# A nanobody at the helix-and-loop surface of a bacterial hydrolase

A lone tyrosine provides the only aromatic ring in the patch of this bacterial hydrolase considered here. It sits in a loop, next to a surface of helices and loops that mixes amide, charged and aliphatic side chains. The binder is a 126-residue nanobody (VHH).

Target sequence: MRITREHSLGLIVDIQERLLPHIHNHEVLERNTILLIRGLQILKVPLTVTEQYPKGLGGTVEPVKKWLETDEFIEKTAFSCCDEPRFAEKLNLMSKRFVMIAGIEAHVCVLQTALDLLANGYQPVVVTDCVGSRKEGDRDIALRRMIQEKVLLTTTESILFELARVSGTDAFKAISRLVK

Starting nanobody: QVQLVESGGGLVQAGGSLRLSCAVSGRTSSIFNAGWFRQAPGKEREFVATIRWRAGFTLYADSVKGRFTISRDTAKNMVFLQMNSLKIEDTALYYCAVNTKLTSVSIERPEAYNYWGQGTQVTVSS

Folding the sequences together gives this model.
Amino acid sequence: MRITREHSLGLIVDIQERLLPHIHNHEVLERNTILLIRGLQILKVPLTVTEQYPKGLGGTVEPVKKWLETDEFIEKTAFSCCDEPRFAEKLNLMSKRFVMIAGIEAHVCVLQTALDLLANGYQPVVVTDCVGSRKEGDRDIALRRMIQEKVLLTTTESILFELARVSGTDAFKAISRLVK
Amino acid sequence: QVQLVESGGGLVQAGGSLRLSCAVSGRTSSIFNAGWFRQAPGKEREFVATIRWRAGFTLYADSVKGRFTISRDTAKNMVFLQMNSLKIEDTALYYCAVNTKLTSVSIERPEAYNYWGQGTQVTVSS
Repeated sequence: MRITREHSLGLIVDIQERLLPHIHNHEVLERNTILLIRGLQILKVPLTVTEQYPKGLGGTVEPVKKWLETDEFIEKTAFSCCDEPRFAEKLNLMSKRFVMIAGIEAHVCVLQTALDLLANGYQPVVVTDCVGSRKEGDRDIALRRMIQEKVLLTTTESILFELARVSGTDAFKAISRLVK
Repeated sequence: QVQLVESGGGLVQAGGSLRLSCAVSGRTSSIFNAGWFRQAPGKEREFVATIRWRAGFTLYADSVKGRFTISRDTAKNMVFLQMNSLKIEDTALYYCAVNTKLTSVSIERPEAYNYWGQGTQVTVSS
């Protein structure tokens, strides 16, 4: 099935001050997540941002936060975003089919959220170059689990061009300039 | 605080058609999914179909794909199940159900739904 921008939303999970520095290859993850955020906003795909217990773990890191057009972040203490009532309500109101997921940790909050989305009739699409774990092995096993469960996997560039659909449009040109 | 009332059940010959309706009342703004389940005597309640209330995306049990169609009218708060090419094996008590919060279990499972109707009987004869 093809993923379309009118049926998609983006979900940025827990990319926070006291979490991100411990993530394997976090500088690359941060850069790719910024590209994803910018590309999705060019394509008018709405974004939702979550923060795990930000009182103790800090907020979304400034390099990411400055690119977000929204300043509304959903705080949670559950690992799955779907167990947070504010997220569940927002998800229902947005009425989207596909959920692009970036963030940390791949084997905890990202995995549990993807599985819950799938159980509830959504199609999670995990952007693999935008997810990470403290240990690379945990990320790798989480992605294999996601494949077994029929979560879709993609990369930043791949999903942005899939959503842009056709070359020659203003959206395509903006995405092409962004990813160069 | 959601109430569900099914109607449209009855006796029908194999190969025939029947349309079930479910009237939904109460706090309908909270609905995520609306679905149909069925239960034959001595069996557990089994999934038939579900529809995402606002978006209209559908999911069907393999046993009914191509024969049954779920739909809804959000203005009138109605859920429908159009049943075509009915088989004797479709004989069951049919329940309408909704959920008003996300769960960690599949929406194909009865446990995902927190409001249920009383059921309407469908009997398919040879």

All structures and binding effects described here are computed and would need testing by experiment. Numbering is sequential along each chain and follows no antibody scheme.

Initially, I31 and F32 of the nanobody's CDR1 meet target N92. In CDR2, R52 and R54 reach target Y122 and L93, respectively, while F57 lies against target R97. In CDR3, L102, T103 and I107 gather around target N120. Each mutant is compared with its parent, the best design up to that point, and all mutations are in the nanobody.

## 1. L102→Y/I107→T

This CDR3 mutant underperforms severely in silico, with no reliable bound structure. In the parent, L102 fits against target C82, A88 and N120, while I107 rests on N120 and shares a backbone hydrogen bond with A119. Tyrosine may be too large for the first site, or threonine too small and polar for the second.

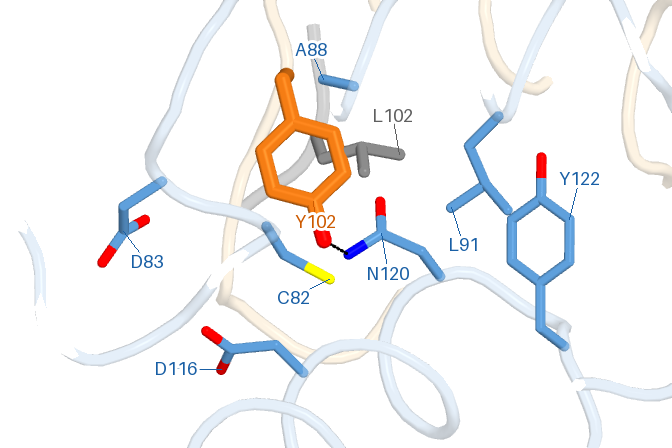
L102→Y near target C82, A88 and N120, with the old side chain gray, the new one orange and target residues blue, as in the other close-ups. Here and below, any dashes link polar atoms that lie close in one sampled model; the text follows the consensus of the predictions, so the two can differ.

## 2. F32→Y/F57→W/I107→F

Predicted affinity falls steeply, and the binding mode becomes uncertain. Parental F32 covers target A88 and N92, F57 meets R97, and I107 touches N120. One mutation in each CDR enlarges an existing contact residue, so crowding is plausible, although it cannot be traced to one position.

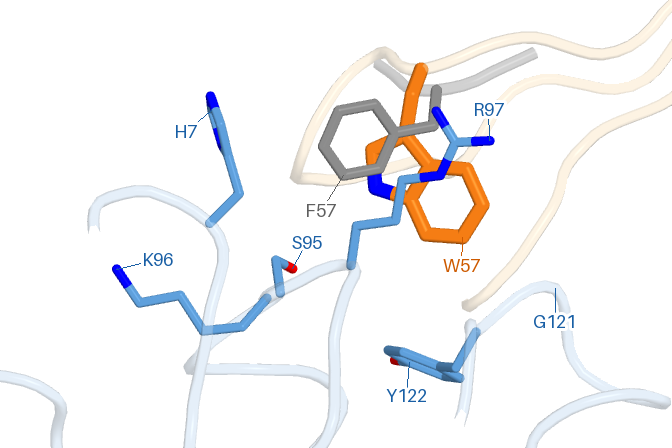
F57→W beside target S95, K96, R97 and Y122.

## 3. I31→G/R54→K

The mutant falls far behind the parent in silico and cannot be placed with confidence. Glycine could in principle keep the backbone hydrogen bond from I31 to target N92, but may loosen CDR1. Lysine preserves the charge of R54 while giving up the flat guanidinium group of a residue that lay against target N92 and L93.

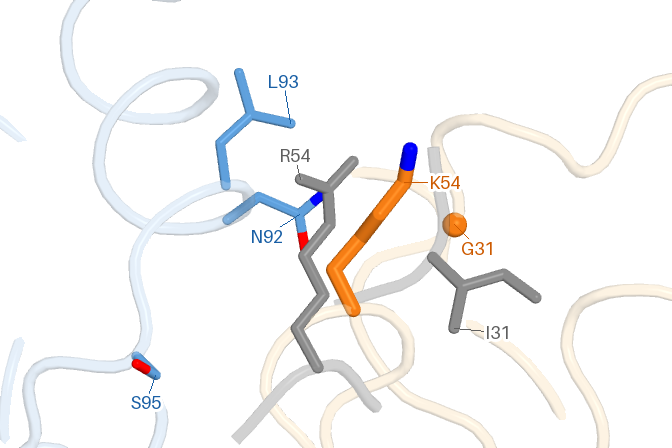
R54→K and I31→G near target N92, L93 and S95.

## 4. F32→L/R54→F/F57→L

A large drop in predicted affinity follows, with no dependable model of the complex. The mutations remove the rings at target A88/N92 and R97 and introduce one where R54 met N92 and L93. Shared hydrophobicity need not make leucine a substitute for a flat ring, but the three effects cannot be separated here.

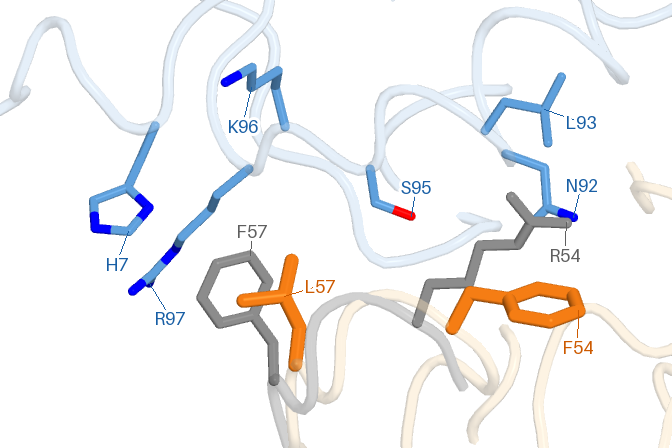
F57→L and R54→F near target N92, L93, S95 and R97.

## 5. A55→S/T103→A/S106→T

This mutant underperforms in silico. In CDR2, S55 replaces alanine's packing on target S95 with a hydrogen bond. In CDR3, A103 keeps the backbone bond to target N120, and T106, like serine, only grazes A119. Nanobody R52 also shifts its hydrogen bond from the backbone of target G121 to that of N120. The contacts do not explain the loss, though the extra hydrogen bond may not repay the cost of displacing water.

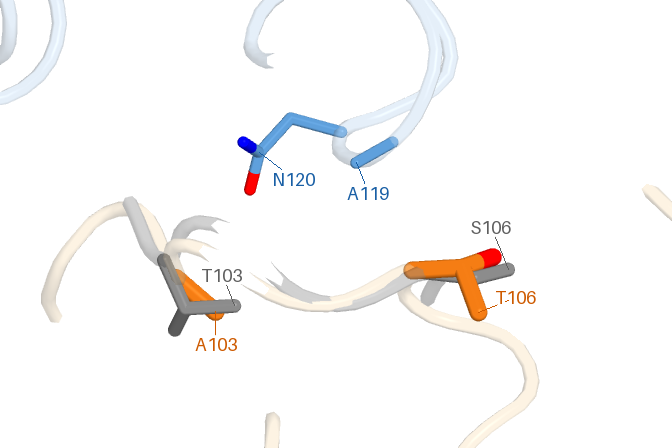
T103→A and S106→T beside target A119 and N120.

## 6. I31→L/R52→Y/A55→L

Predicted affinity falls, and the pose is too uncertain to interpret. Parental I31 bonds through its backbone to target N92, R52 bonds to the G121 backbone and leans on Y122, and A55 sits against S95. Tyrosine cannot reproduce arginine's array of hydrogen-bond donors, and leucine needs more room than alanine. Either could contribute, as could the altered branching at position 31.

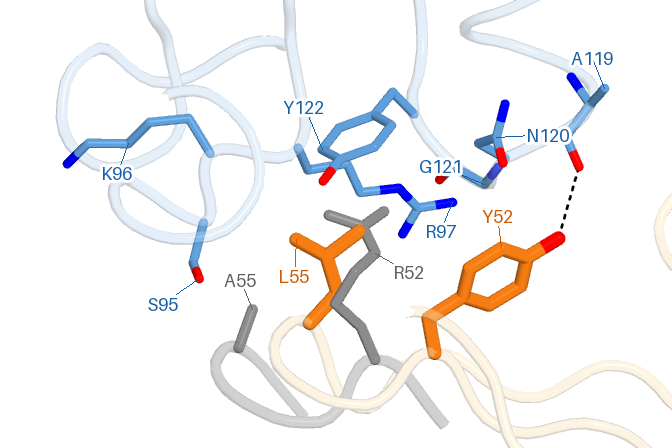
R52→Y and A55→L near target S95, G121 and Y122.

## 7. F32→L/R52→Q/R54→F

In silico, the mutant roughly matches the parent. L32 keeps target N92 but loses A88, Q52 gives up the G121 hydrogen bond and only brushes N120, G121 and Y122, and F54 lies on N92 without L93. Fewer contacts at no evident cost suggest a hidden compensation. F32→L/R54→F also occurs in mutant 4, which points suspicion there toward F57→L, although position 52 differs too.

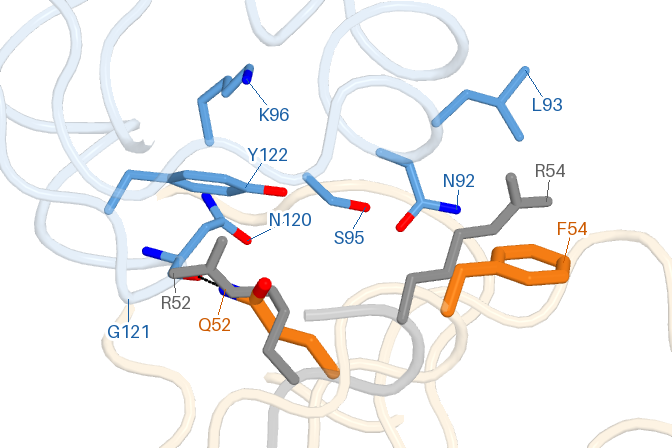
R52→Q and R54→F near target N92, L93, N120 and Y122.

## 8. R54→F/L59→F

This CDR2 mutant outperforms the parent in silico, and both mutations are carried forward. F54 settles on target L93, a natural partner for a nonpolar ring, where arginine had touched N92 as well. F59 reaches target G121, whereas leucine had no lasting contact. Nanobody R52 switches its bond from the G121 backbone to that of N120, but the same switch in mutant 5 accompanies a loss, so nonpolar packing is the likelier explanation.

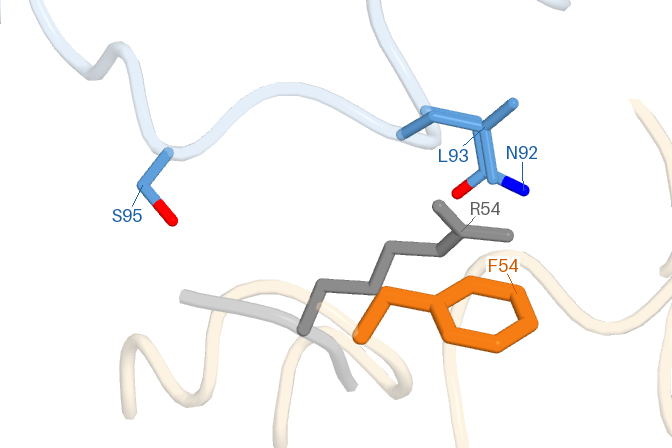
R54→F beside target N92, L93 and S95.

## 9. N33→A/R52→I/K101→R

Predicted affinity rises sharply, making this mutant the new parent. Position 33 in CDR1 and position 101 in CDR3 have no persistent target contact before or after. I52 loses arginine's hydrogen bond to target N120 and only skims N120 and Y122. Meanwhile, nanobody F54 gains target N92 and F57 gains Y122. The mutated residues' own contacts do not explain the gain, which may come from loop conformations that seat the rings better.

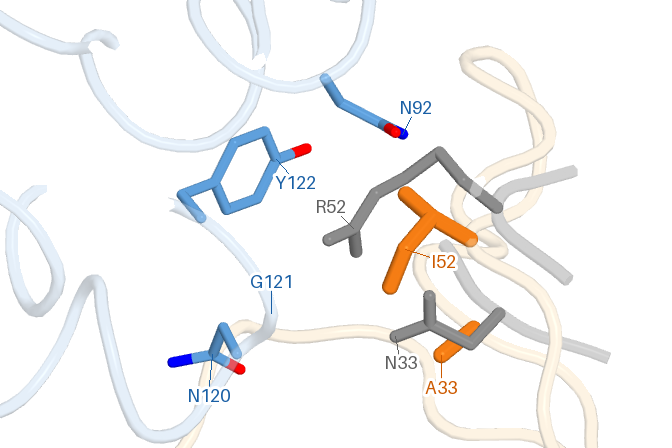
R52→I and N33→A with target N92, N120, G121 and Y122.

## 10. F32→L/F54→G

Removing these two rings lowers predicted affinity. L32 retains target N92 but releases A88. G54 forms backbone hydrogen bonds to target N92 and S95 in place of phenylalanine's packing on N92 and L93, and nanobody F57 trades target K96 for G121. The new polar contacts apparently do not make up for the lost nonpolar surface.

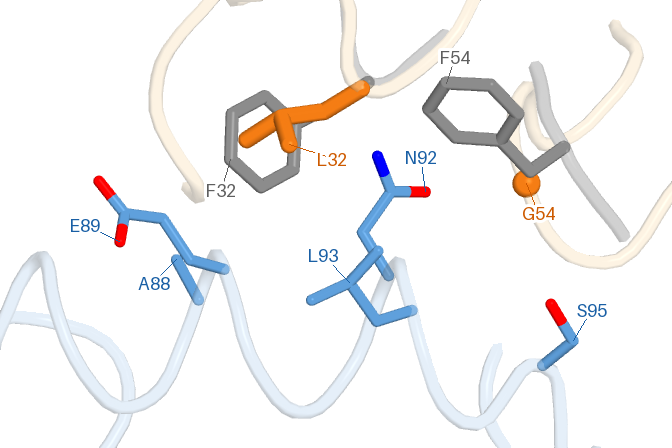
F54→G and F32→L near target A88, N92, L93 and S95.

## 11. I31→N/F32→A/S104→T

The mutant underperforms by a wide margin in silico. N31 loses the backbone hydrogen bond to target N92, and A32 leaves A88, so both keep only a glancing contact with N92. In CDR3, T104 remains as marginal to target D116 and A119 as serine was. The weakened CDR1 contact is the probable cause.

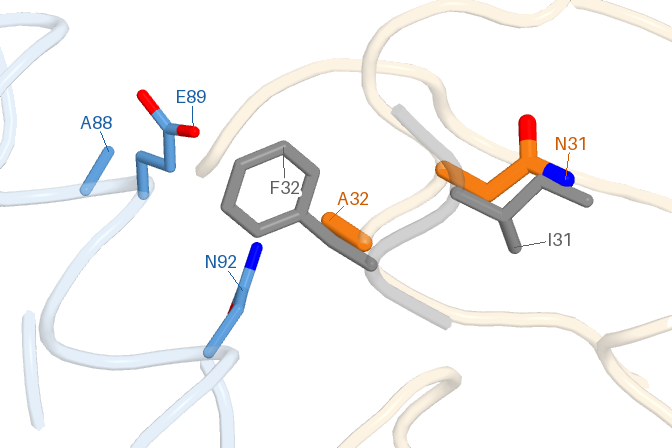
F32→A and I31→N near target A88, E89 and N92.

## 12. I31→V/S104→Q

Here predicted affinity falls. V31 preserves the backbone bond to target N92, and Q104 reaches a new hydrogen-bond partner, target D83, where serine merely skirted D116 and A119. The contacts give no clear reason for the decline. Immobilizing a flexible glutamine may be costly, or valine may support CDR1 less well.

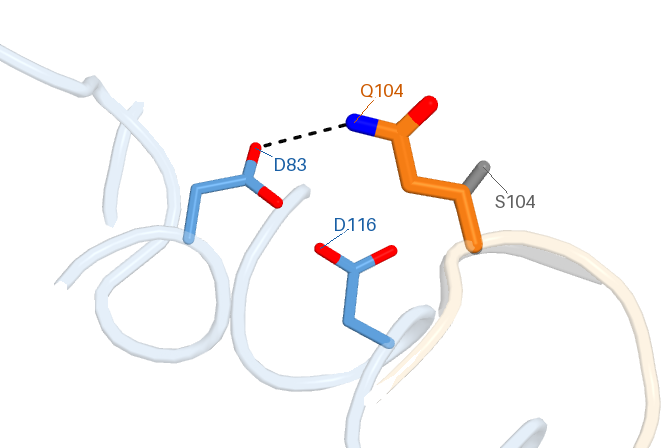
S104→Q near target D83 and D116.

## 13. I52→R/F59→L

Restoring these two starting residues raises predicted affinity, and the mutant becomes the parent. Where isoleucine made only faint contact, R52 hydrogen-bonds to target N92, Y122 and the N120 backbone, and also packs against Y122. L59 largely withdraws from target G121, which nanobody F57 now takes up. F57 loses target K96, and nanobody A55 loses S95.

Arginine's long reach and multiple donors probably account for the gain by bridging both sides of the site. The result also suggests that the improvement in mutant 9 owes more to N33→A, K101→R or both than to isoleucine.

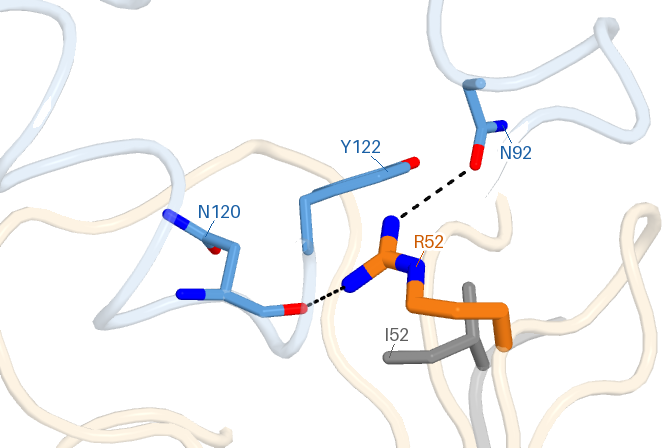
I52→R among target N92, N120 and Y122.

## 14. R52→F/F57→W

Predicted affinity drops heavily. F52 contacts target N120 and G121 but cannot form any of arginine's side-chain hydrogen bonds. W57 keeps target R97 and Y122, loses G121 and spreads onto S95 and K96. Broader aromatic coverage appears a poor exchange for the polar network, although tryptophan may carry its own penalty.

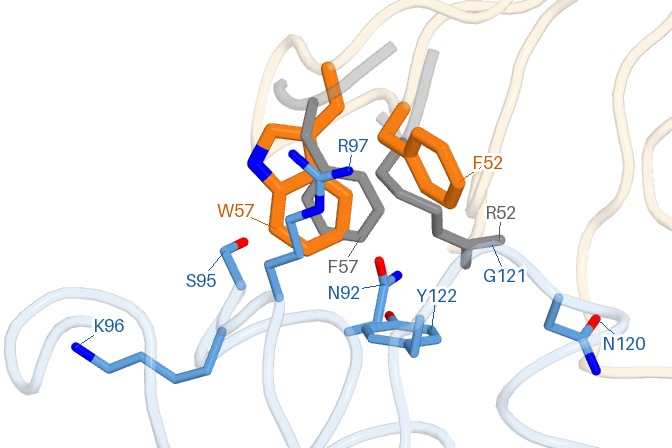
F57→W and R52→F near target S95, R97, N120 and Y122.

## 15. F54→Y/F57→V

In silico, this mutant greatly underperforms the parent. Y54 touches target N92 and L93 just as phenylalanine did, but V57 loses R97, G121 and Y122 altogether. Nanobody R52 also loses its bond to target N92, while A55 regains S95. Valine is probably too short to span the surface that the ring covered.

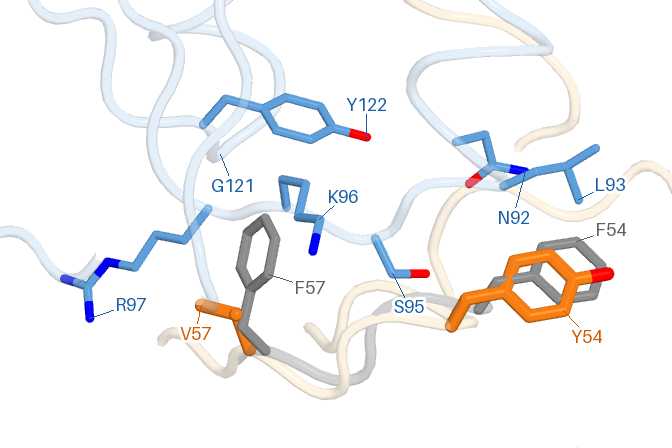
F54→Y and F57→V near target N92, L93, R97 and Y122.

## 16. F54→Y/L59→I

Predicted affinity is essentially unchanged, and the parent is retained. Y54 again keeps target N92 and L93, I59 is as peripheral to G121 as leucine, and nanobody A55 regains target S95. The added hydroxyl seems tolerated, which strengthens the case against F57→V in mutant 15.

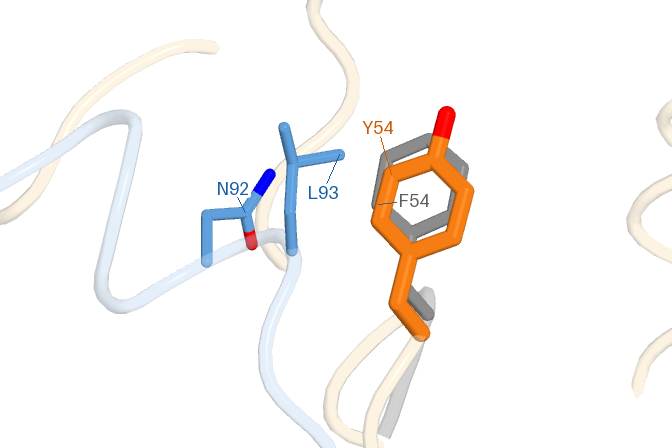
F54→Y beside target N92 and L93.

## What the hydrolase surface favors

The best design is mutant 13, which differs from the start by N33→A/R54→F/K101→R. It far outperforms the starting nanobody in silico, and its interface is modelled with confidence.

Final nanobody: QVQLVESGGGLVQAGGSLRLSCAVSGRTSSIFAAGWFRQAPGKEREFVATIRWFAGFTLYADSVKGRFTISRDTAKNMVFLQMNSLKIEDTALYYCAVNTRLTSVSIERPEAYNYWGQGTQVTVSS

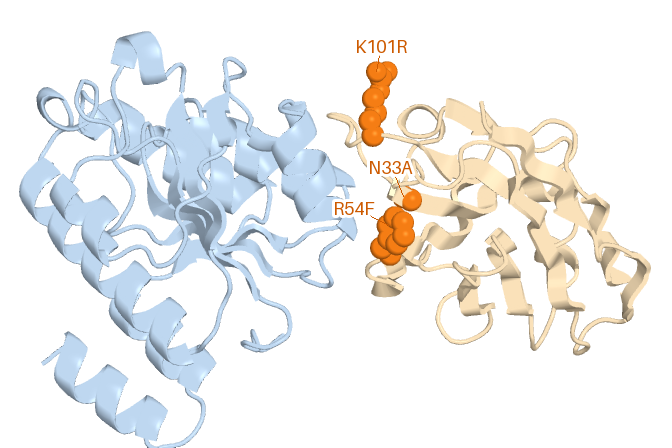
The final complex, with the target pale blue, the nanobody pale orange and side chains that differ from the start as orange spheres.

The predictions favor a binder that engages target N92 on one side and N120–Y122 on the other, with arginine at nanobody position 52 linking them by hydrogen bonds. Three rings complete this surface: F32 on target A88, E89 and N92, F54 on N92 and L93, and F57 on R97, G121 and Y122. Tyrosine appears acceptable at 54, whereas every mutant replacing F57 fares much worse, albeit always alongside other mutations.

Nanobody I31 and T103 supply backbone hydrogen bonds to target N92 and N120, while aliphatic L102 and I107 pack around N120, with I107 also bonding to the A119 backbone. A33 and R101 are worth keeping together, though any benefit seems indirect, and position 59 needs no ring.

The computed results argue against stripping the rings from 32, 54 or 57, putting an aromatic residue at 52, or enlarging the CDR3 packing residues. They also give no support to adding peripheral hydrogen bonds for their own sake.